Client: The target is a Pseudomonas PapB/FocB family fimbrial expression transcriptional regulator: MSDSKRDLTPGRVDPEQLRRLIGFTGITGEKVIEALHSYFVLGEKQADICRKYGLKKSFVSRKIADINSLSIDIREIAPYYCDHESGS

The starting nanobody, numbered sequentially, is: QVQLVESGGGLVQPRGSLRLSCAASGFTIDKFIMSWYRQAPGKEREMVSTISTSGDTTNYSDSVKGRFTISRDNAKNTVYLHMNSLKPEDTAVYYCNALYKRGYPWGQGTQVTVSS

In silico complex, binder last:
Amino acid sequence: MSDSKRDLTPGRVDPEQLRRLIGFTGITGEKVIEALHSYFVLGEKQADICRKYGLKKSFVSRKIADINSLSIDIREIAPYYCDHESGS
Amino acid sequence: QVQLVESGGGLVQPRGSLRLSCAASGFTIDKFIMSWYRQAPGKEREMVSTISTSGDTTNYSDSVKGRFTISRDNAKNTVYLHMNSLKPEDTAVYYCNALYKRGYPWGQGTQVTVSS
């Protein structure tokens, strides 16, 4: 069990990391971007986020899944860009 | 033109306190999640604290939890970091940041030095 974590943990994501992930997507709406940060960075519950930003639960859930899927893809291609990993 | 200007840093004794300010211009912060980061010489920039648009939800890195408090004053377009019980390992340049899409603006930062 060398590296047990492959998905983003809500409330534990670095804001700069999330900003970069969103930047690789076509997501441009301010409300959905703030919703994603509220979920991944602040750890707020989806129900509260949907109510606060006036977003449908299915829409928010899909965008969360898109970000998680992208994070997995990036983790899998990262070795092709990292000749010498330091640390860990 | 979007700009973030950090201030309030300085030289302080261990166990001392400082209040950092981040003044935004060119946009209003009331619709943005705001964060503080810091970077010590030779280290990567790390998240310190993040605050929701309303201020109701805050998050802190484990290294500062219980000692630092993030707050915002949307009327003054300013975010604060109240730092208590400062330690030499808190020595760094402190930056605030607004959560935009791409190209988040970084300011010059404000230096905090805690004497050992």
């Amino acid at each position: 069990m060398s590296d047990s974590k492959r998905d983003l943990t809500p409330g534990r994501v670095d804001p700069e990391q999330l900003r970069r992930l969103i930047g690789f997507t076509g997501i441009t709406g301010e409300k959905v971007i703030e919703a994603l940060h509220s979920y991944f960075v602040l750890g707020e519950k989806q129900a509260d986020i949907c109510r606060k930003y006036g977003l449908k639960k299915s829409f928010v859930s899909r965008k969360i899944a898109d970000i998680n899927s992208l994070s997995i893809d990036i983790r899998e291609i990262a070795p092709y860009y990292c000749d010498h990993e330091s640390g860990s | 033109q979007v700009q973030l200007v950090e201030s309030g840093g300085g030289l302080v004794q261990p166990r001392g306190s400082l209040r950092l300010s981040c003044a935004a211009s060119g946009f209003t912060i009331d619709k943005f999640i705001m964060s503080w980061y810091r970077q010590a010489p030779g280290k990567e920039r790390e998240m310190v604290s993040t605050i929701s648009t309303s201020g109701d939800t805050t998050n802190y890195s484990d290294s500062v939890k219980g000692r630092f408090t993030i707050s915002r004053d949307n009327a003054k377009n300013t975010v604060y970091l109240h730092m208590n019980s400062l330690k030499p390992e808190d020595t760094a340049v402190y930056y605030c940041n607004a959560l935009y899409k791409r190209g988040y603006p970084w300011g010059q930062g404000t230096q905090v030095t805690v004497s050992s």

Consultant: All structures and binding outcomes here are computed predictions, not measurements.

Client: What does L99F do in the nanobody's CDR3?

Consultant: It is predicted to be tolerated, with no real gain. Leucine rests against target P15 and H37; the larger ring also reaches L18, R19, I22 and I33. The binder shifts, however, and its own I33 leaves target L42, perhaps offsetting that. The starting design stays.

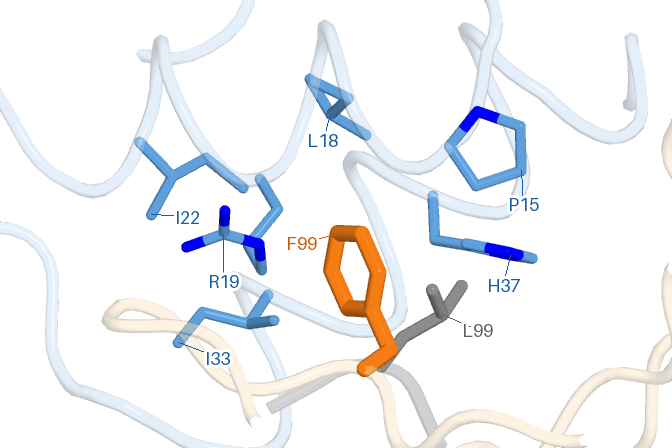
L99F (old side chain gray, new orange) with target residues in blue, including P15, R19 and H37. Only one of the repeated predictions is pictured each time, with dashes for its possible hydrogen bonds; the description keeps to bonds found in a majority of the models.

Client: And F32P in CDR1, with L99Y and Y104N in CDR3?

Consultant: That variant is a poorer predicted binder. The model cannot place it reliably. Of these binder residues, only L99 has steady target contacts beforehand, but proline could also distort CDR1, so the cause is unresolved.

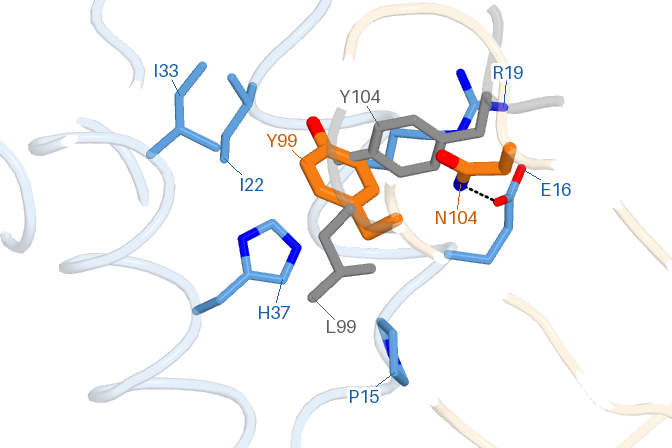
L99Y and Y104N near target P15, R19 and H37.

Client: What about I33A, in CDR1, with Y104L?

Consultant: A predicted loss, again without a dependable binding position. Alanine probably cannot replace isoleucine's contact with target H37 and L42, though Y104L may contribute.

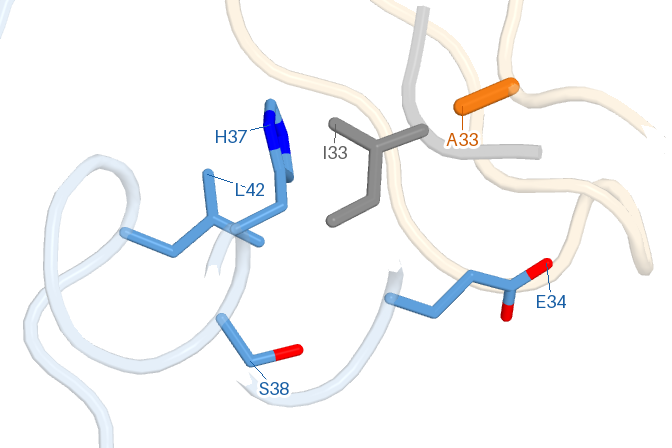
I33A beside target H37 and L42.

Client: Y104H on its own?

Consultant: Predicted binding is essentially unchanged. Histidine grazes target R19 where tyrosine has no steady partner, and the binder's Y37 loses some contact with target E16. The edit is not kept.

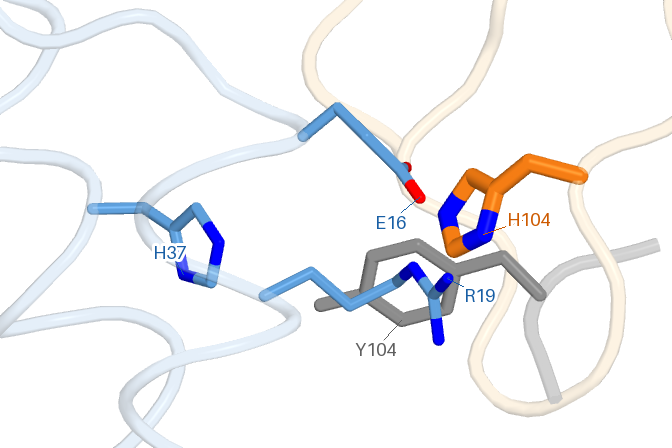
Y104H with target E16, R19 and H37.

Client: How does I33F fare?

Consultant: It is a far better predicted binder. The ring keeps isoleucine's contacts with target H37 and L42 and adds E34 and S38, while binder N59 now also meets target L42. A broad, flat side chain seems to cover this helix face more fully. This becomes the best design so far.

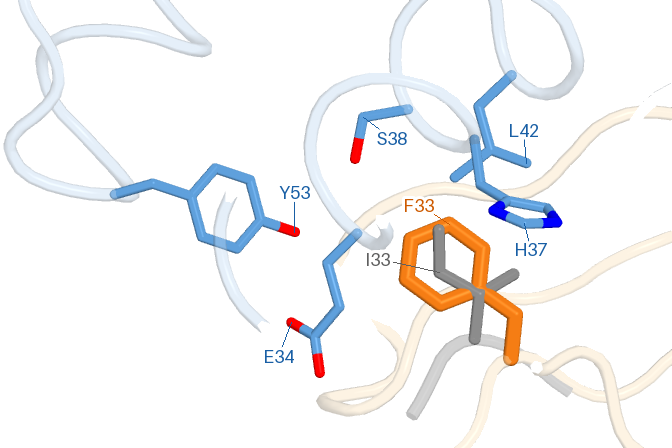
I33F against target E34, H37, S38 and L42.

Client: From there, F33L with T50A in CDR2?

Consultant: The variant is less likely to bind, by the model. Leucine gives up target E34 and S38, and alanine only brushes target V41 and L42, where threonine sits snugly. Both edits thin the packing.

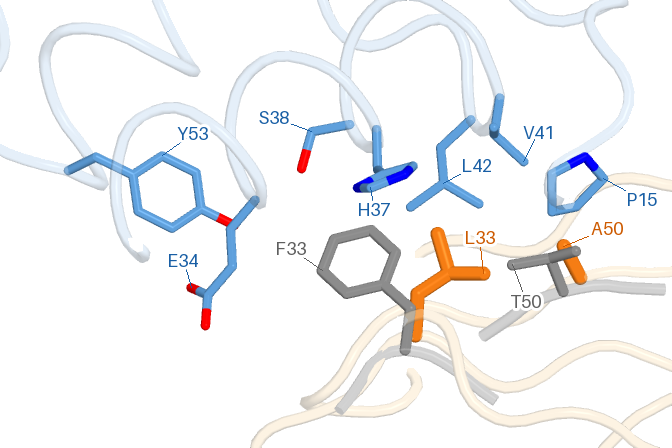
F33L and T50A near target E34, S38, V41 and L42.

Client: And F33L alone?

Consultant: It is predicted to be severely damaging. No reliable bound arrangement emerges, which suggests that hydrophobicity without the ring's breadth is insufficient here. The contacts do not explain why adding T50A softens the loss. F33 stays.

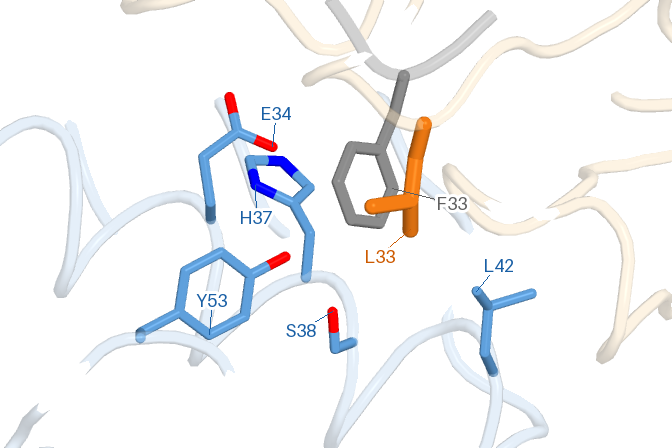
F33L with target E34, H37, S38 and L42.

Client: What of T57S in CDR2, together with L99F and Y100G?

Consultant: The combination is predicted to be advantageous and becomes the best design so far. Serine keeps threonine's hydrogen bond to target E44 but leaves L42. F99 extends from target P15 to E16 and R19, while glycine, like the tyrosine it replaces, only skims the target. Binder T53 also meets target E34. No single edit earns the credit, especially as L99F alone is neutral in the starting design.

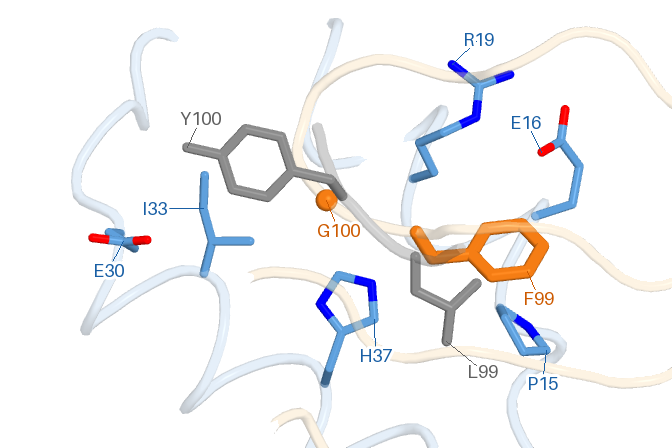
L99F and Y100G near target P15, E16 and R19.

Client: Then S57K?

Consultant: It is predicted to be tolerated, but is not kept. Lysine lies against target E44 in place of serine's hydrogen bond. Despite their opposite charges, no salt bridge appears.

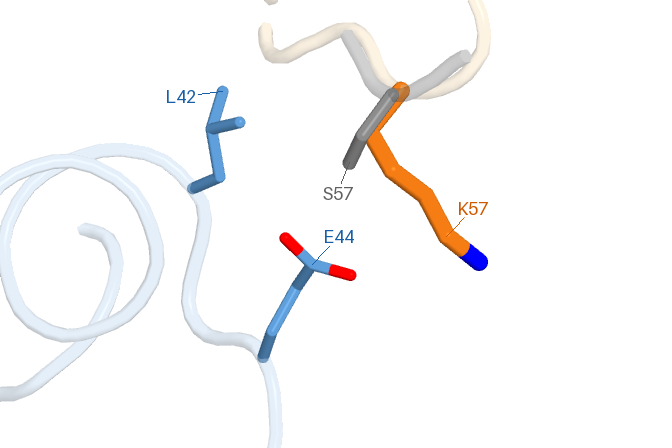
S57K beside target L42 and E44.

Client: What about G100M, R102H and G103R, all in CDR3?

Consultant: Together they give a predicted loss. Backbone hydrogen bonds to target R19 replace faint contacts at binder positions 100 and 102, but R103 brings positive charge near target R20, and binder F33 loses target S38. Repulsion and disturbed packing may outweigh the new bonds.

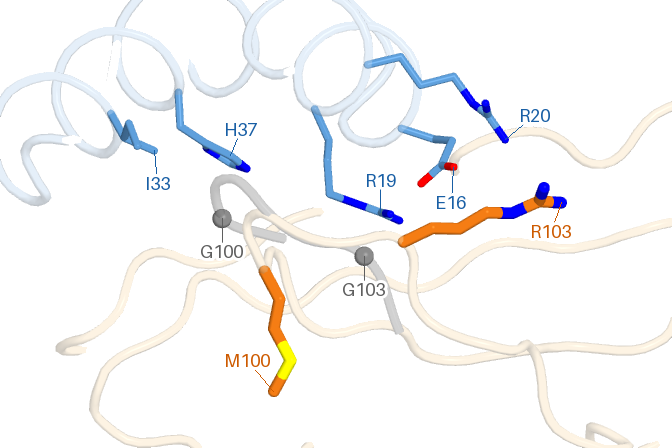
G103R and G100M near target R19 and R20.

Client: And T58Y, in CDR2, with Y104F?

Consultant: This variant is more likely to bind, by the model, and is now the best design so far. The contacts do not show why: binder position 58 only brushes target L42 either way, and 104 still has no steady partner.

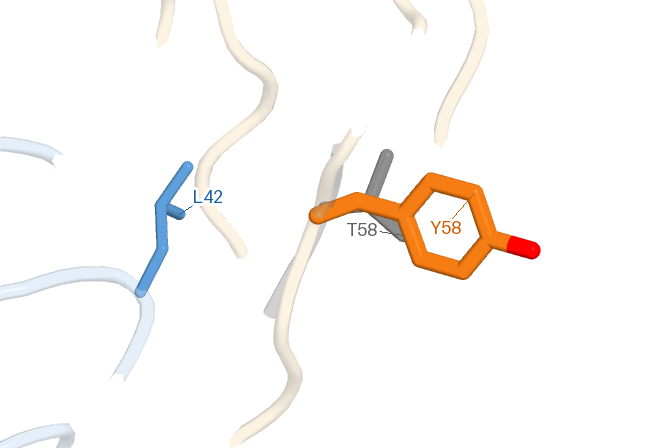
T58Y beside target L42.

Client: How about S54D in CDR2, Y58T and K101G?

Consultant: The prediction hardly moves, so they are not kept. Where serine has no steady partner, D54 forms a salt bridge with target K52, but binder D56 loses its own bridge to that lysine, suggesting a simple exchange. Binder positions 58 and 101 remain peripheral.

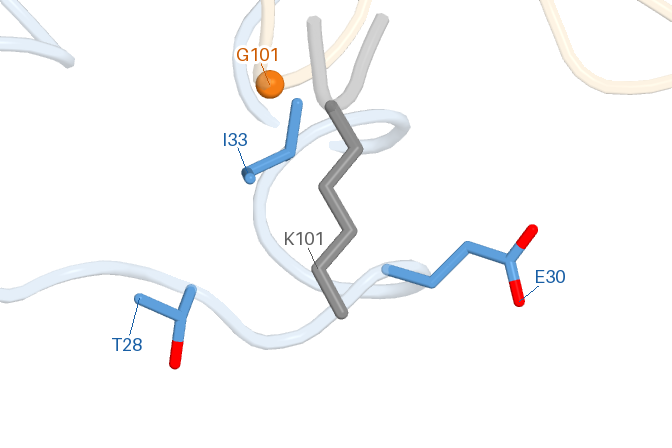
K101G near target T28, E30 and I33.

Client: N59A in CDR2, with F99H and G103R?

Consultant: That is a much poorer predicted binder. Alanine cannot make asparagine's hydrogen bonds to the backbone of target G11 and V41. H99 retains target P15 but loses E16 and R19, and R103 approaches the positively charged target R19 and R20. Any of these could contribute.

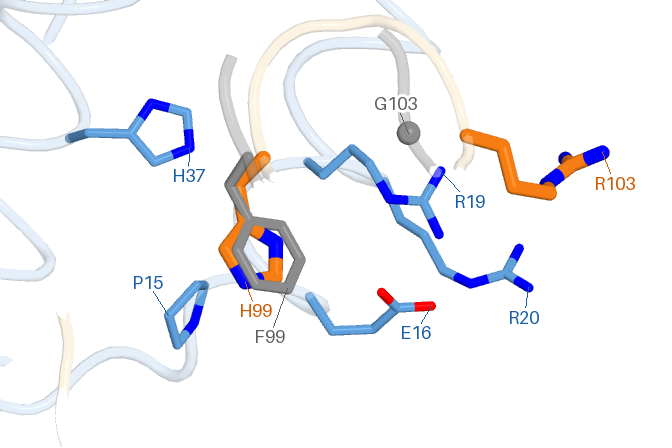
F99H and G103R with target P15, R19 and R20.

Client: What does T50M do?

Consultant: It brings a large predicted loss. Methionine keeps threonine's contacts with target V41 and L42 and even adds P15 and H37. The long side chain may crowd a space that suits a compact one; touching more of the target need not mean fitting it better.

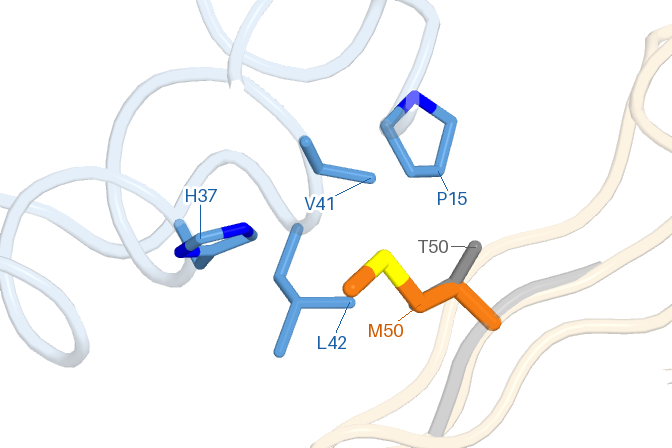
T50M among target P15, H37, V41 and L42.

Client: And F99Q with R102K?

Consultant: The pair is predicted to be tolerated, without displacing the best design so far. Glutamine keeps target P15 and trades E16 and R19 for H37, while K102 just reaches target R19. New hydrogen bonds from binder T53, S57 and K101 may compensate, so a ring at 99 seems optional.

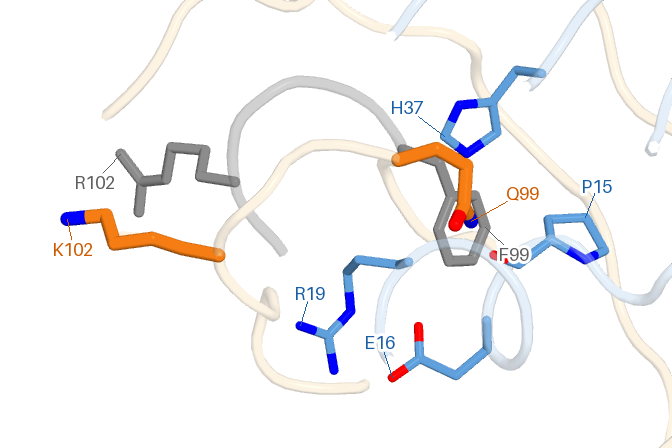
F99Q and R102K near target P15, R19 and H37.

Client: What about K31A, in CDR1, with N59F?

Consultant: This variant is far less likely to bind, by the model, which finds no convincing placement. Binder K31 only skims target E30 and E34, whereas N59 hydrogen-bonds to the target backbone. Substituting a bulky ring that cannot make those bonds is the likelier cause, though it is not isolated.

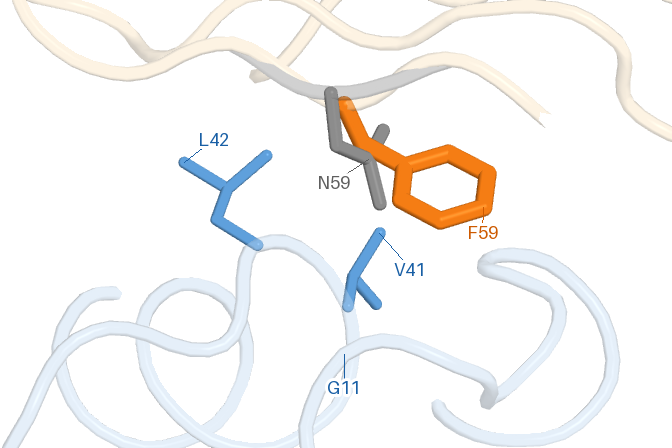
N59F, laid onto the earlier design's pose, with target G11, V41 and L42.

Client: And S54D by itself?

Consultant: Predicted binding stays about level, and the edit is not kept. Aspartate again gains a salt bridge with target K52, which binder D56 already engages. A second acidic partner apparently adds little.

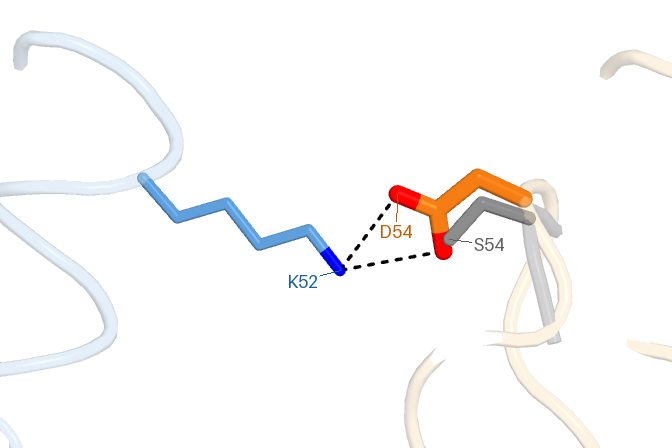
S54D beside target K52.

Client: Which design is best overall?

Consultant: The one carrying I33F, T57S, T58Y, L99F, Y100G and Y104F. It is a far better predicted binder than the start, with a moderately confident modelled interface: QVQLVESGGGLVQPRGSLRLSCAASGFTIDKFFMSWYRQAPGKEREMVSTISTSGDSYNYSDSVKGRFTISRDNAKNTVYLHMNSLKPEDTAVYYCNAFGKRGFPWGQGTQVTVSS

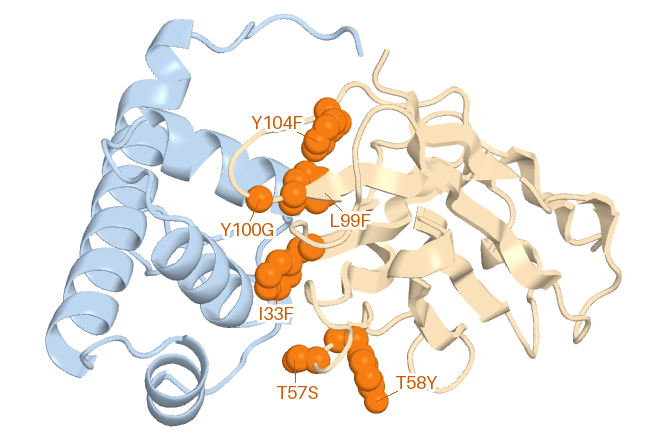
The final complex, with the target pale blue, the binder pale orange and changed side chains as orange spheres.

Client: So what does this target want from a binder?

Consultant: The predictions most clearly favor phenylalanine at binder position 33, spread across target E34, H37, S38 and L42. They also favor compact threonine at 50 against target V41 and L42 and, less conclusively, asparagine at 59 bonding to the target backbone.

Framework Y37 and M47, unedited throughout, cover target P15, with Y37 also hydrogen-bonding to target D14 and E16. Binder position 99 meets P15 too and accepts varied side chains. Binder S57 hydrogen-bonds to target E44, though lysine is tolerated there, and binder D56 and D62 pair with target K52 and R12.

The predictions argue against smaller aliphatic residues at 33 and methionine at 50. From combined edits only, they also discourage replacing N59 or putting arginine at 103, near the target's R19 and R20.